User: The target is a positive regulator of CheA protein activity from Fusibacter, possibly a single domain of it: MQILIFIIKEKEYAIEINRVDTIEKLETMTYIPKARKEIMGLISSRGHIITVMDTSKIVKQMISHEVLKKLIIITVRGEKIALAVTDIEDVVDIDEQNLEFVDDDKEVSVVKINGRVVMLLNENQLNKLY

The starting design is a 71-residue minibinder: MKYKISIDDKDDGINFTLKADDGAQIFVKYNKESKEWDVRFKNSSGTSEEDLEKMFKEIFKKAQEYVKLNQ

This is the structural model for those sequences.
């Protein structure tokens, strides 16, 4: 399977490439007053208005929004959302045998890449953004 | 373009839904405990960005007014 490696600040994370519709620069957002902490704002992309999510809240990393420069556009339950991240690093092939769950509830997945362990965002984590 | 706005005021939050004739939907939610907003868009591919922006401004304005008068 192929995964997209992305960065939040200096840490690596992954998402399955087949979930990714497109990647864009984070340019201008429409601000939503007093939005939920996970919501950064709204963007307009390719005929859609898309809610931008702070991906650091999914992975529970404390950052300022100023380090988020790229958007990974995905579709979940028929809705497009934009995951804000620092940068896109690479696309790599992995063996599905390298996927592991960190907890008993299968909420967190990791993948081992060249001796490092990288968190893979899965459907369960993405569904919790709702 | 024509659309309808509905309000579902529950104990824990208020759901504002805009449904447009072309199938576009805008969901605005207010959490009564945290006092935070959530906004989602669905089925918007056939609707112009200009129309979606106008509809969002309309539903969000109505939602803010509703909360101000009822909270």
């Amino acid at each position: 399977m192929q995964i997209l490696i992305f960065i939040i600040k200096e840490k690596e994370y992954a998402i399955e490439i087949n979930r990714v519709d497109t990647i864009e620069k984070l340019e201008t957002m429409t601000y939503i007053p007093k939005a939920r902490k996970e919501i950064m704002g709204l963007i307009s992309s390719r005929g859609h208005i898309i809610t931008v999510m702070d991906t650091s809240k999914i992975v529970k990393q404390m950052i300022s929004h100023e380090v988020l420069k790229k958007l990974i556009i995905i579709t979940v339950r028929g809705e497009k959302i934009a995951l804000a991240v620092t940068d896109i690093e690479d696309v790599v092939d992995i063996d599905e045998q390298n996927l592991e769950f960190v907890d008993d509830d299968k909420e967190v997945s990791v993948v081992k890449i060249n001796g490092r362990v990288v968190m893979l965002l899965n459907e369960n984590q993405l569904n919790k953004l709702y | 373009m024509k659309y309808k706005i509905s309000i579902d005021d529950k104990d824990d939050g208020i759901n504002f839904t805009l449904k447009a004739d072309d199938g576009a939907q805008i969901f605005v939610k207010y959490n009564k405990e945290s006092k935070e907003w959530d906004v989602r868009f669905k089925n918007s591919s056939g609707t112009s960005e200009e129309d979606l922006e106008k509809m969002f401004k309309e539903i969000f304005k109505k939602a803010q007014e509703y909360v101000k008068l009822n909270q």

Where does it sit?

Reply: The binder's fourth strand runs along the target loop from I32 to R36, while its helix lies against target I32, P33, L42 and I49. All structures and outcomes here are computed rather than measured, with binding inferred from the predicted interfaces.

User: Is the interaction likely to be reinforced by W to Y at binder position 37?

Reply: No, it is predicted to stay about as it is, so the starting sequence remains the working design. Either residue rests against target K34 and hydrogen-bonds backbone to backbone with target K34 and R36.

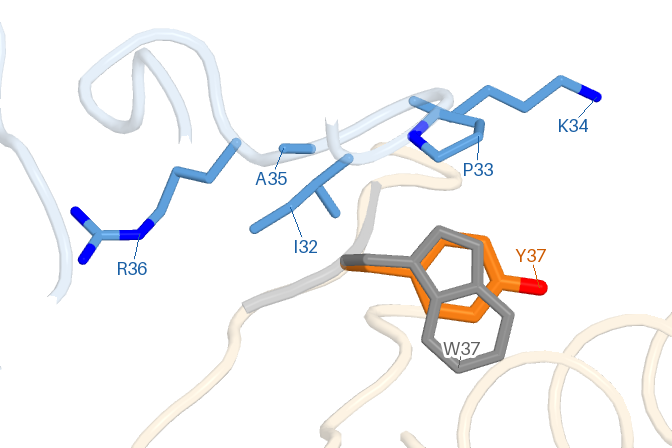
W to Y at position 37 beside target I32 to R36, with the old side chain gray, the new one orange and target residues blue. In every panel, a dashed line is a polar contact in that particular model; the text follows the consensus of the predictions, so the two can differ.

User: How is binding affected by K to R at position 35, F to Y at 41 and E to D at 49?

Reply: Negatively, in the prediction, and the mutant is dropped. It cannot be placed reliably, so its contacts are unknown. Binder F41 lies against target L42 and I49, where a hydroxyl may be unwelcome, but no substitution is tested alone.

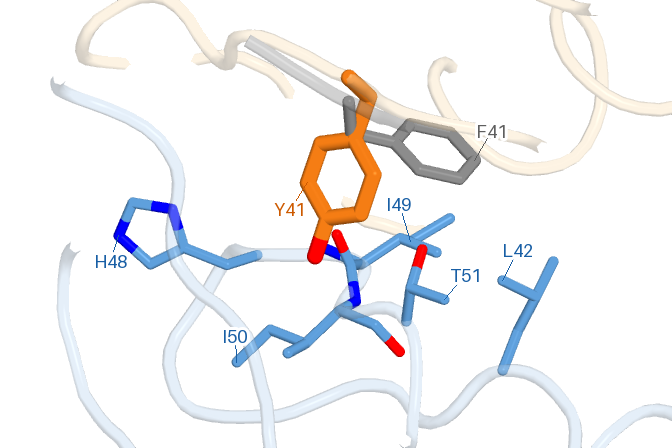
F to Y at position 41, overlaid on the earlier pose, near target L42 and I49.

User: With Y to W at position 30, would the binder lose grip?

Reply: No, its predicted grip tightens greatly, and this becomes the working design. The contacts don't explain why: neither residue, on the third strand, steadily touches the target. Elsewhere, binder R40 loses a potentially repulsive approach to target R36, but also a hydrogen bond to target L129, and binder D38 loses contact with target I39.

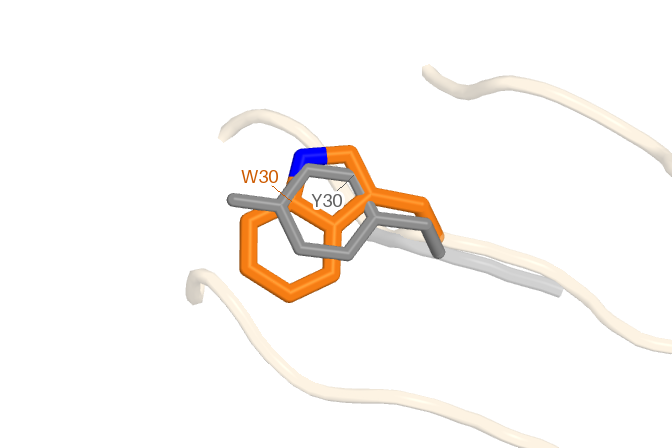
Y to W at position 30, with no target residue close enough to draw.

User: Rate W to Y at position 37 together with N to Q at 43.

Reply: Beneficial, by prediction, and both are kept. Position 37 retains its contacts, and glutamine in the binder's loop, like asparagine, meets target H48 and bonds to the backbone of target I49. Binder W30 now reaches target K34. The earlier neutral result for Y37 points toward Q43, though that result predates W30.

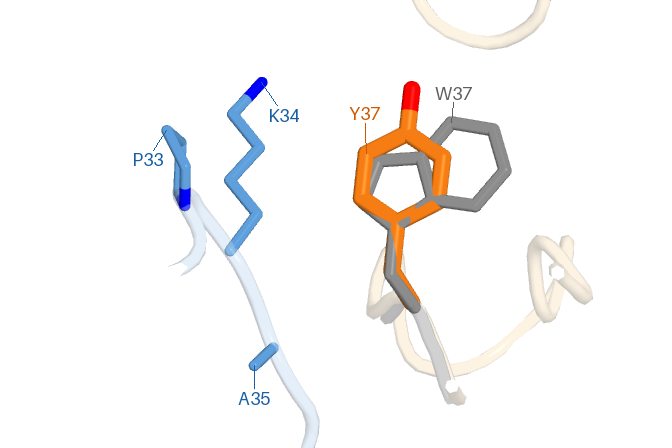
W to Y at position 37 beside target P33, K34 and A35.

User: Do Q to T at position 43 and E to G at 49 strengthen binding?

Reply: No, predicted binding gets much weaker, and neither is kept. Threonine gives up the contacts with target H48 and I49, while glycine loses the hydrogen bond to target G47 and may destabilize the helix. The salt bridge from binder R40 to target E79 also disappears.

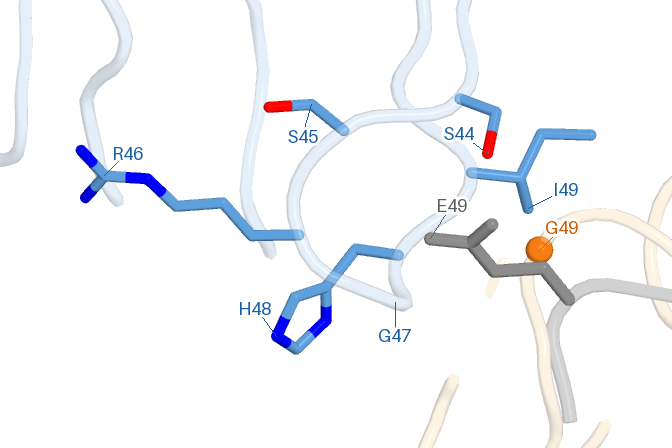
E to G at position 49 beside target S44 to I49.

User: Are E to L at position 36 and F to V at 56 likely to reinforce the interaction?

Reply: No, they are predicted to undermine it severely and are discarded. Leucine keeps target A35 and R36 and adds K34, but removes a negative charge beside this basic loop. Valine keeps target L42 but loses I32, and binder F60 leaves target P33. Either lost charge or thinner packing could be responsible.

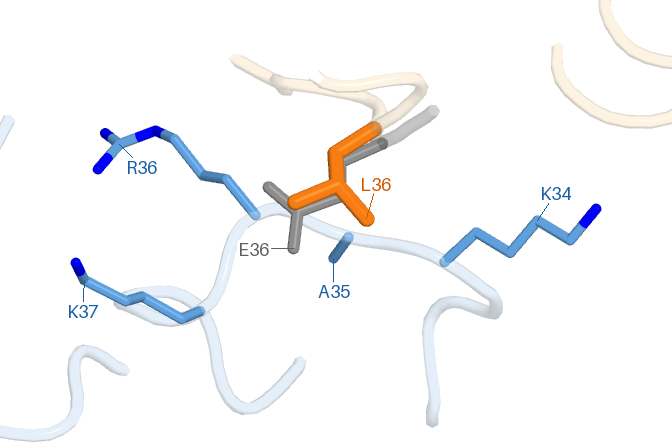
E to L at position 36 beside target K34 to K37.

User: How do D to Y at position 38, Q to L at 43 and F to L at 56 affect binding?

Reply: Very negatively, as modelled, so the working design stands. The binder adopts a different pose. Position 38 loses its salt bridge to target R36, position 43 moves from target H48 and I49 to P33, and position 56 keeps target I32 but loses L42. The blame cannot be apportioned.

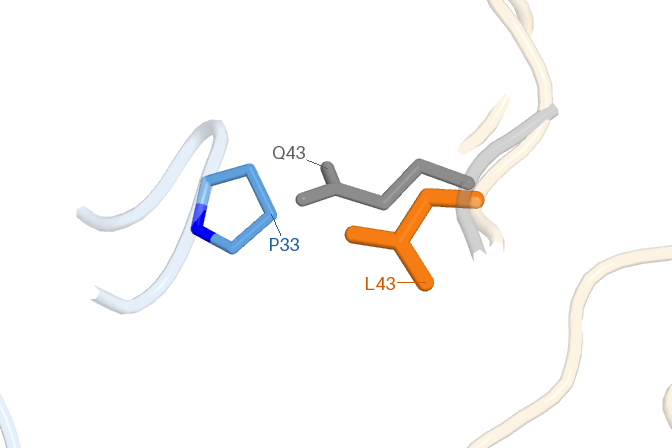
Q to L at position 43 near target P33, with the old binder overlaid on the new pose.

User: Would K to R at position 42 loosen the grip?

Reply: No, the predicted grip stays about the same, and lysine remains. Arginine forms a salt bridge with target E79, which lysine only grazes. Such a bridge may do little more than repay the cost of displacing water.

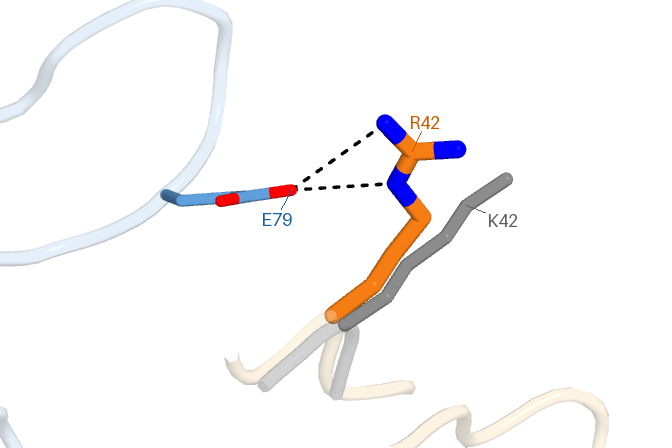
K to R at position 42 beside target E79.

User: Rate D to G at position 38.

Reply: Harmful, by prediction, so aspartate stays. It lies against target R36 and forms a salt bridge with it, whereas glycine only brushes target R36 and I39. Losing that pairing probably matters, and glycine also tends to destabilize strands.

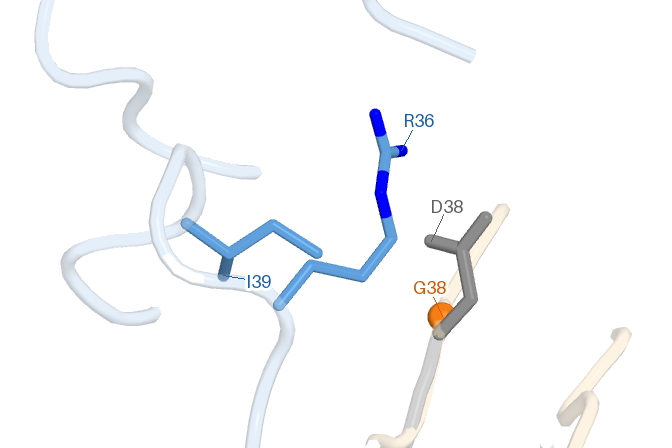
D to G at position 38 beside target R36 and I39.

User: Does K to H at position 35 strengthen binding?

Reply: No, computed binding stays about level, and the substitution is not adopted. Both side chains merely skim target K34, so there seems little to gain or lose.

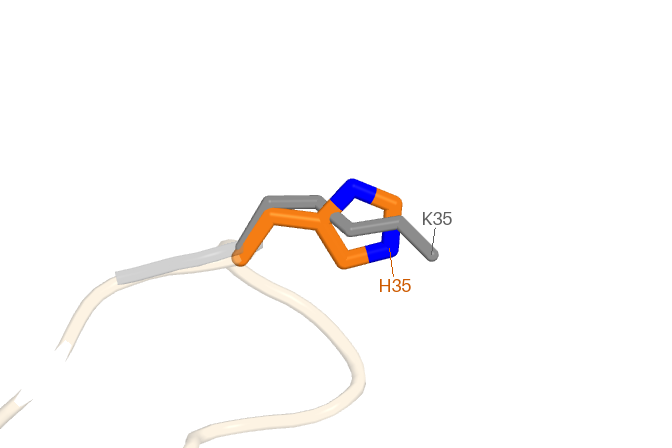
K to H at position 35, with no target residue close enough to draw.

User: Is the interaction likely to be reinforced by F to I at position 41 and E to M at 53?

Reply: Yes, it is predicted to be reinforced, and this becomes the working design. Isoleucine preserves the packing against target L42 and I49. On the helix, E53 has no steady contact, but methionine reaches target T30, L42 and I49. Binder E49 also gains target H48. Fuller coverage of the hydrophobic patch is a plausible reason, with the credit going to the pair.

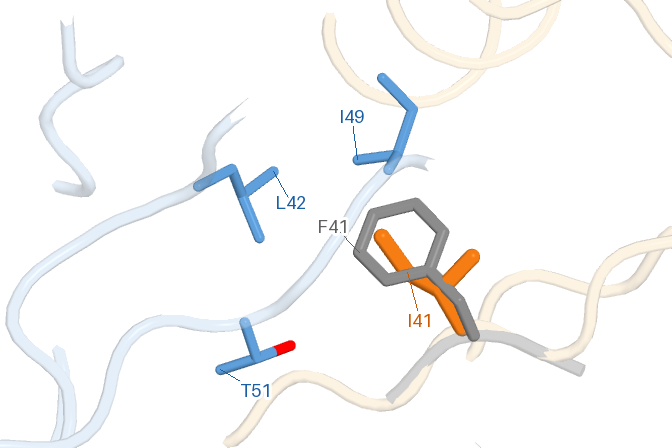
F to I at position 41 beside target L42, I49 and T51.

User: How is binding affected by K to R at position 42, E to D at 49 and E to K at 50?

Reply: Positively, in the model, and all three carry forward. The shorter aspartate trades hydrogen bonds to the backbone of target R46, G47 and H48 for one to target S44, and adds packing against target I49. Binder R42 only grazes target E79, which lysine lies against, and position 50 has no steady contact either way. Position 49 changes its contacts most, but its effect is not isolated.

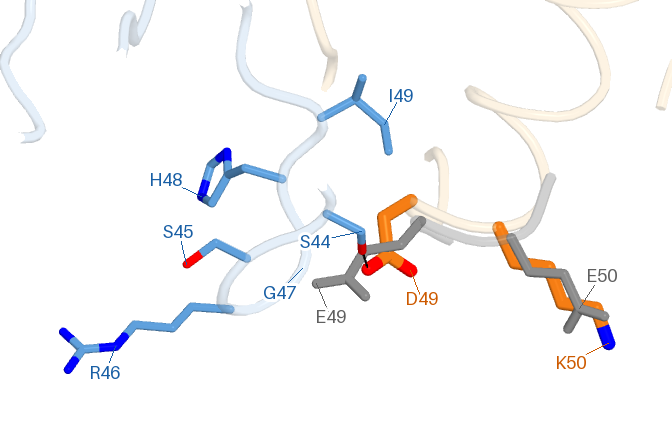
E to D at position 49 and E to K at 50, with target S44 to I49.

User: Would a mutant with N to D at position 31, D to E at 49 and L to M at 52 lose grip?

Reply: No, its expected grip is about the same, and the working design is unchanged. Position 31 stays out of steady contact. Glutamate keeps aspartate's partners and adds a bond to the backbone of target G47, while methionine, like leucine, rests on target I49.

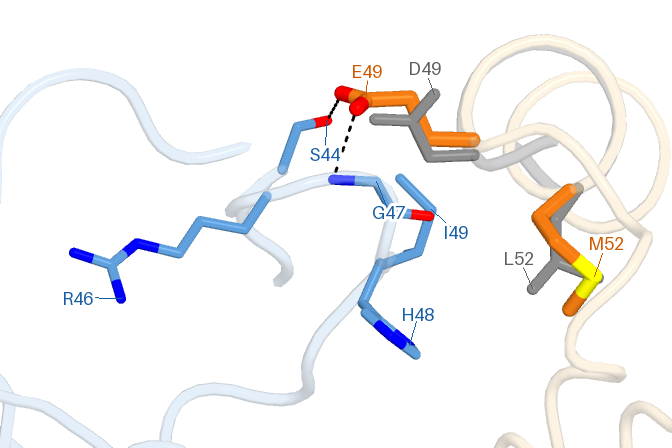
D to E at position 49 and L to M at 52, near target S44, G47 and I49.

User: Rate E to D at position 36, D to E at 38 and Q to Y at 43.

Reply: Very harmful, by prediction, and none is kept. Binder D36 loses target A35, while E38 retains the salt bridge to target R36. Tyrosine lies against target H48 and I49 and keeps the bond to I49's backbone, but loses the one to G47. These modest changes only partly explain so large a drop.

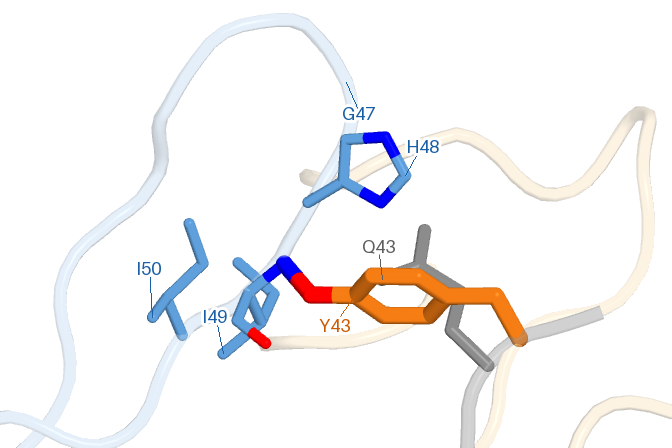
Q to Y at position 43 beside target G47 to I50.

User: Do D to E at position 38 and Q to R at 64 strengthen binding?

Reply: No, modelled binding gets much weaker, and both are dropped. Glutamate still touches target R36, but here without the salt bridge. Position 64 only skims target P33 either way, and binder R40 gains packing against target E79. The longer acid may fit poorly, since both mutants carrying it fare badly, with or without the bridge.

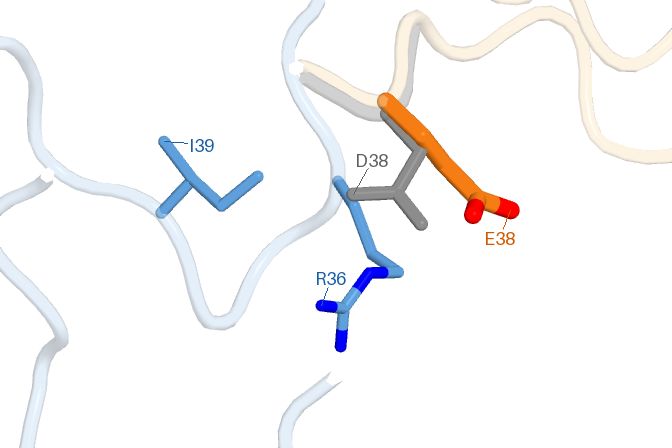
D to E at position 38 beside target R36 and I39.

User: Are K to Q at position 35, Y to V at 37 and L to W at 52 likely to reinforce the interaction?

Reply: No, they are expected to undermine it badly and are set aside. No dependable pose emerges, so explanations are tentative. Valine removes the aromatic ring beside target K34, and tryptophan may be too bulky where leucine meets target I49.

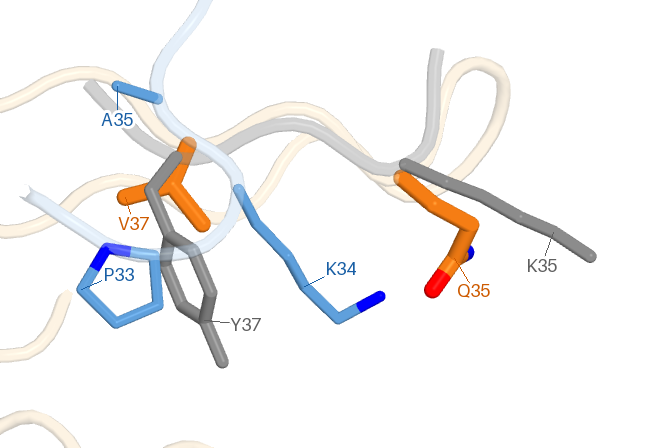
Y to V at position 37 and K to Q at 35, with target P33, K34 and A35.

User: How do I to V at position 41 and Q to I at 43 affect binding?

Reply: Very negatively, as computed, and neither is retained. Valine keeps target I49 but loses L42, as does binder M53. Isoleucine at 43 still touches target H48, but its side chain cannot hydrogen-bond to the backbone of target G47 and I49. Binder D49 gains bonds to the target backbone nearby while losing some packing, apparently without making up the difference.

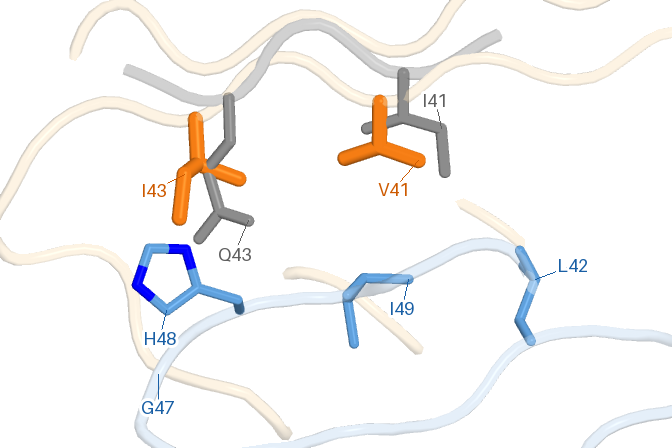
Q to I at position 43 and I to V at 41, near target L42, G47, H48 and I49.

User: With Q to N at position 43 and L to F at 52, would the binder lose grip?

Reply: Yes, its predicted grip loosens greatly, so the working design stands. Asparagine makes no steady contact, while phenylalanine still meets target I49. Binder I41 loses target I49, binder D49 loses target G47 and binder W30 loses target K34, despite new contacts from binder R42, S44 and S45. Asparagine does engage the target in the starting design, so crowding by phenylalanine may contribute.

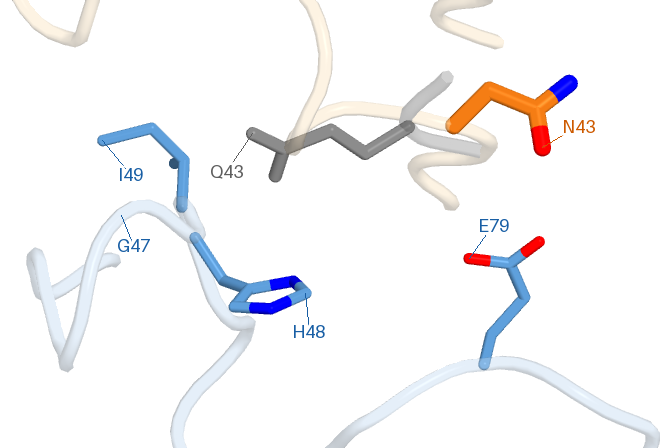
Q to N at position 43, with target G47, H48, I49 and E79.

User: Which design comes out best overall?

Reply: The working design carrying W30, Y37, I41, R42, Q43, D49, K50 and M53. It is predicted to bind far better than the start, with a confidently modelled interface.

Its sequence is: MKYKISIDDKDDGINFTLKADDGAQIFVKWNKESKEYDVRIRQSSGTSDKDLMKMFKEIFKKAQEYVKLNQ

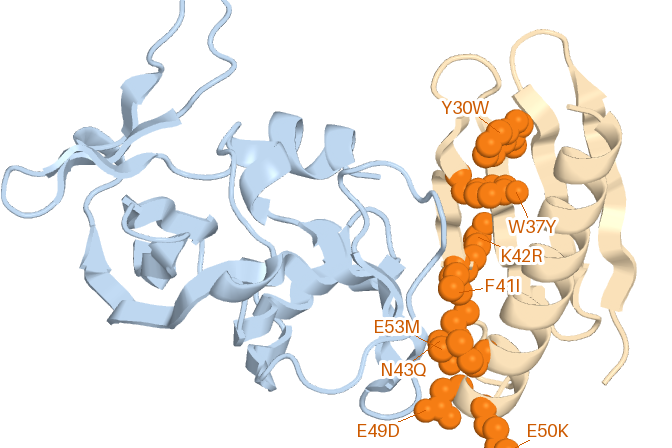
The whole final complex, with the target pale blue, the binder pale orange and side chains that differ from the start as orange spheres.

User: What does this target want from a binder?

Reply: Along the target's basic loop, the predictions favor a binder strand with glutamate at 36, an aromatic residue at 37 pairing through its backbone, and aspartate at 38 facing target R36. Binder R40 adds a salt bridge to target E79. Tryptophan at 30 is strongly favored, perhaps for an indirect reason.

Over target I32, P33, L42 and I49, they favor hydrophobic cover from binder V39, I41, L52, M53, F56 and F60. Around target S44 to I49, they favor hydrogen bonds from glutamine at binder position 43 and either acid at 49.

They argue against glycine at 38. With less certainty, because these substitutions come in combinations, they also disfavor glutamate or tyrosine at 38, replacing Q43, glycine at 49, smaller side chains in place of Y37, I41 or F56, and aromatic bulk at 52.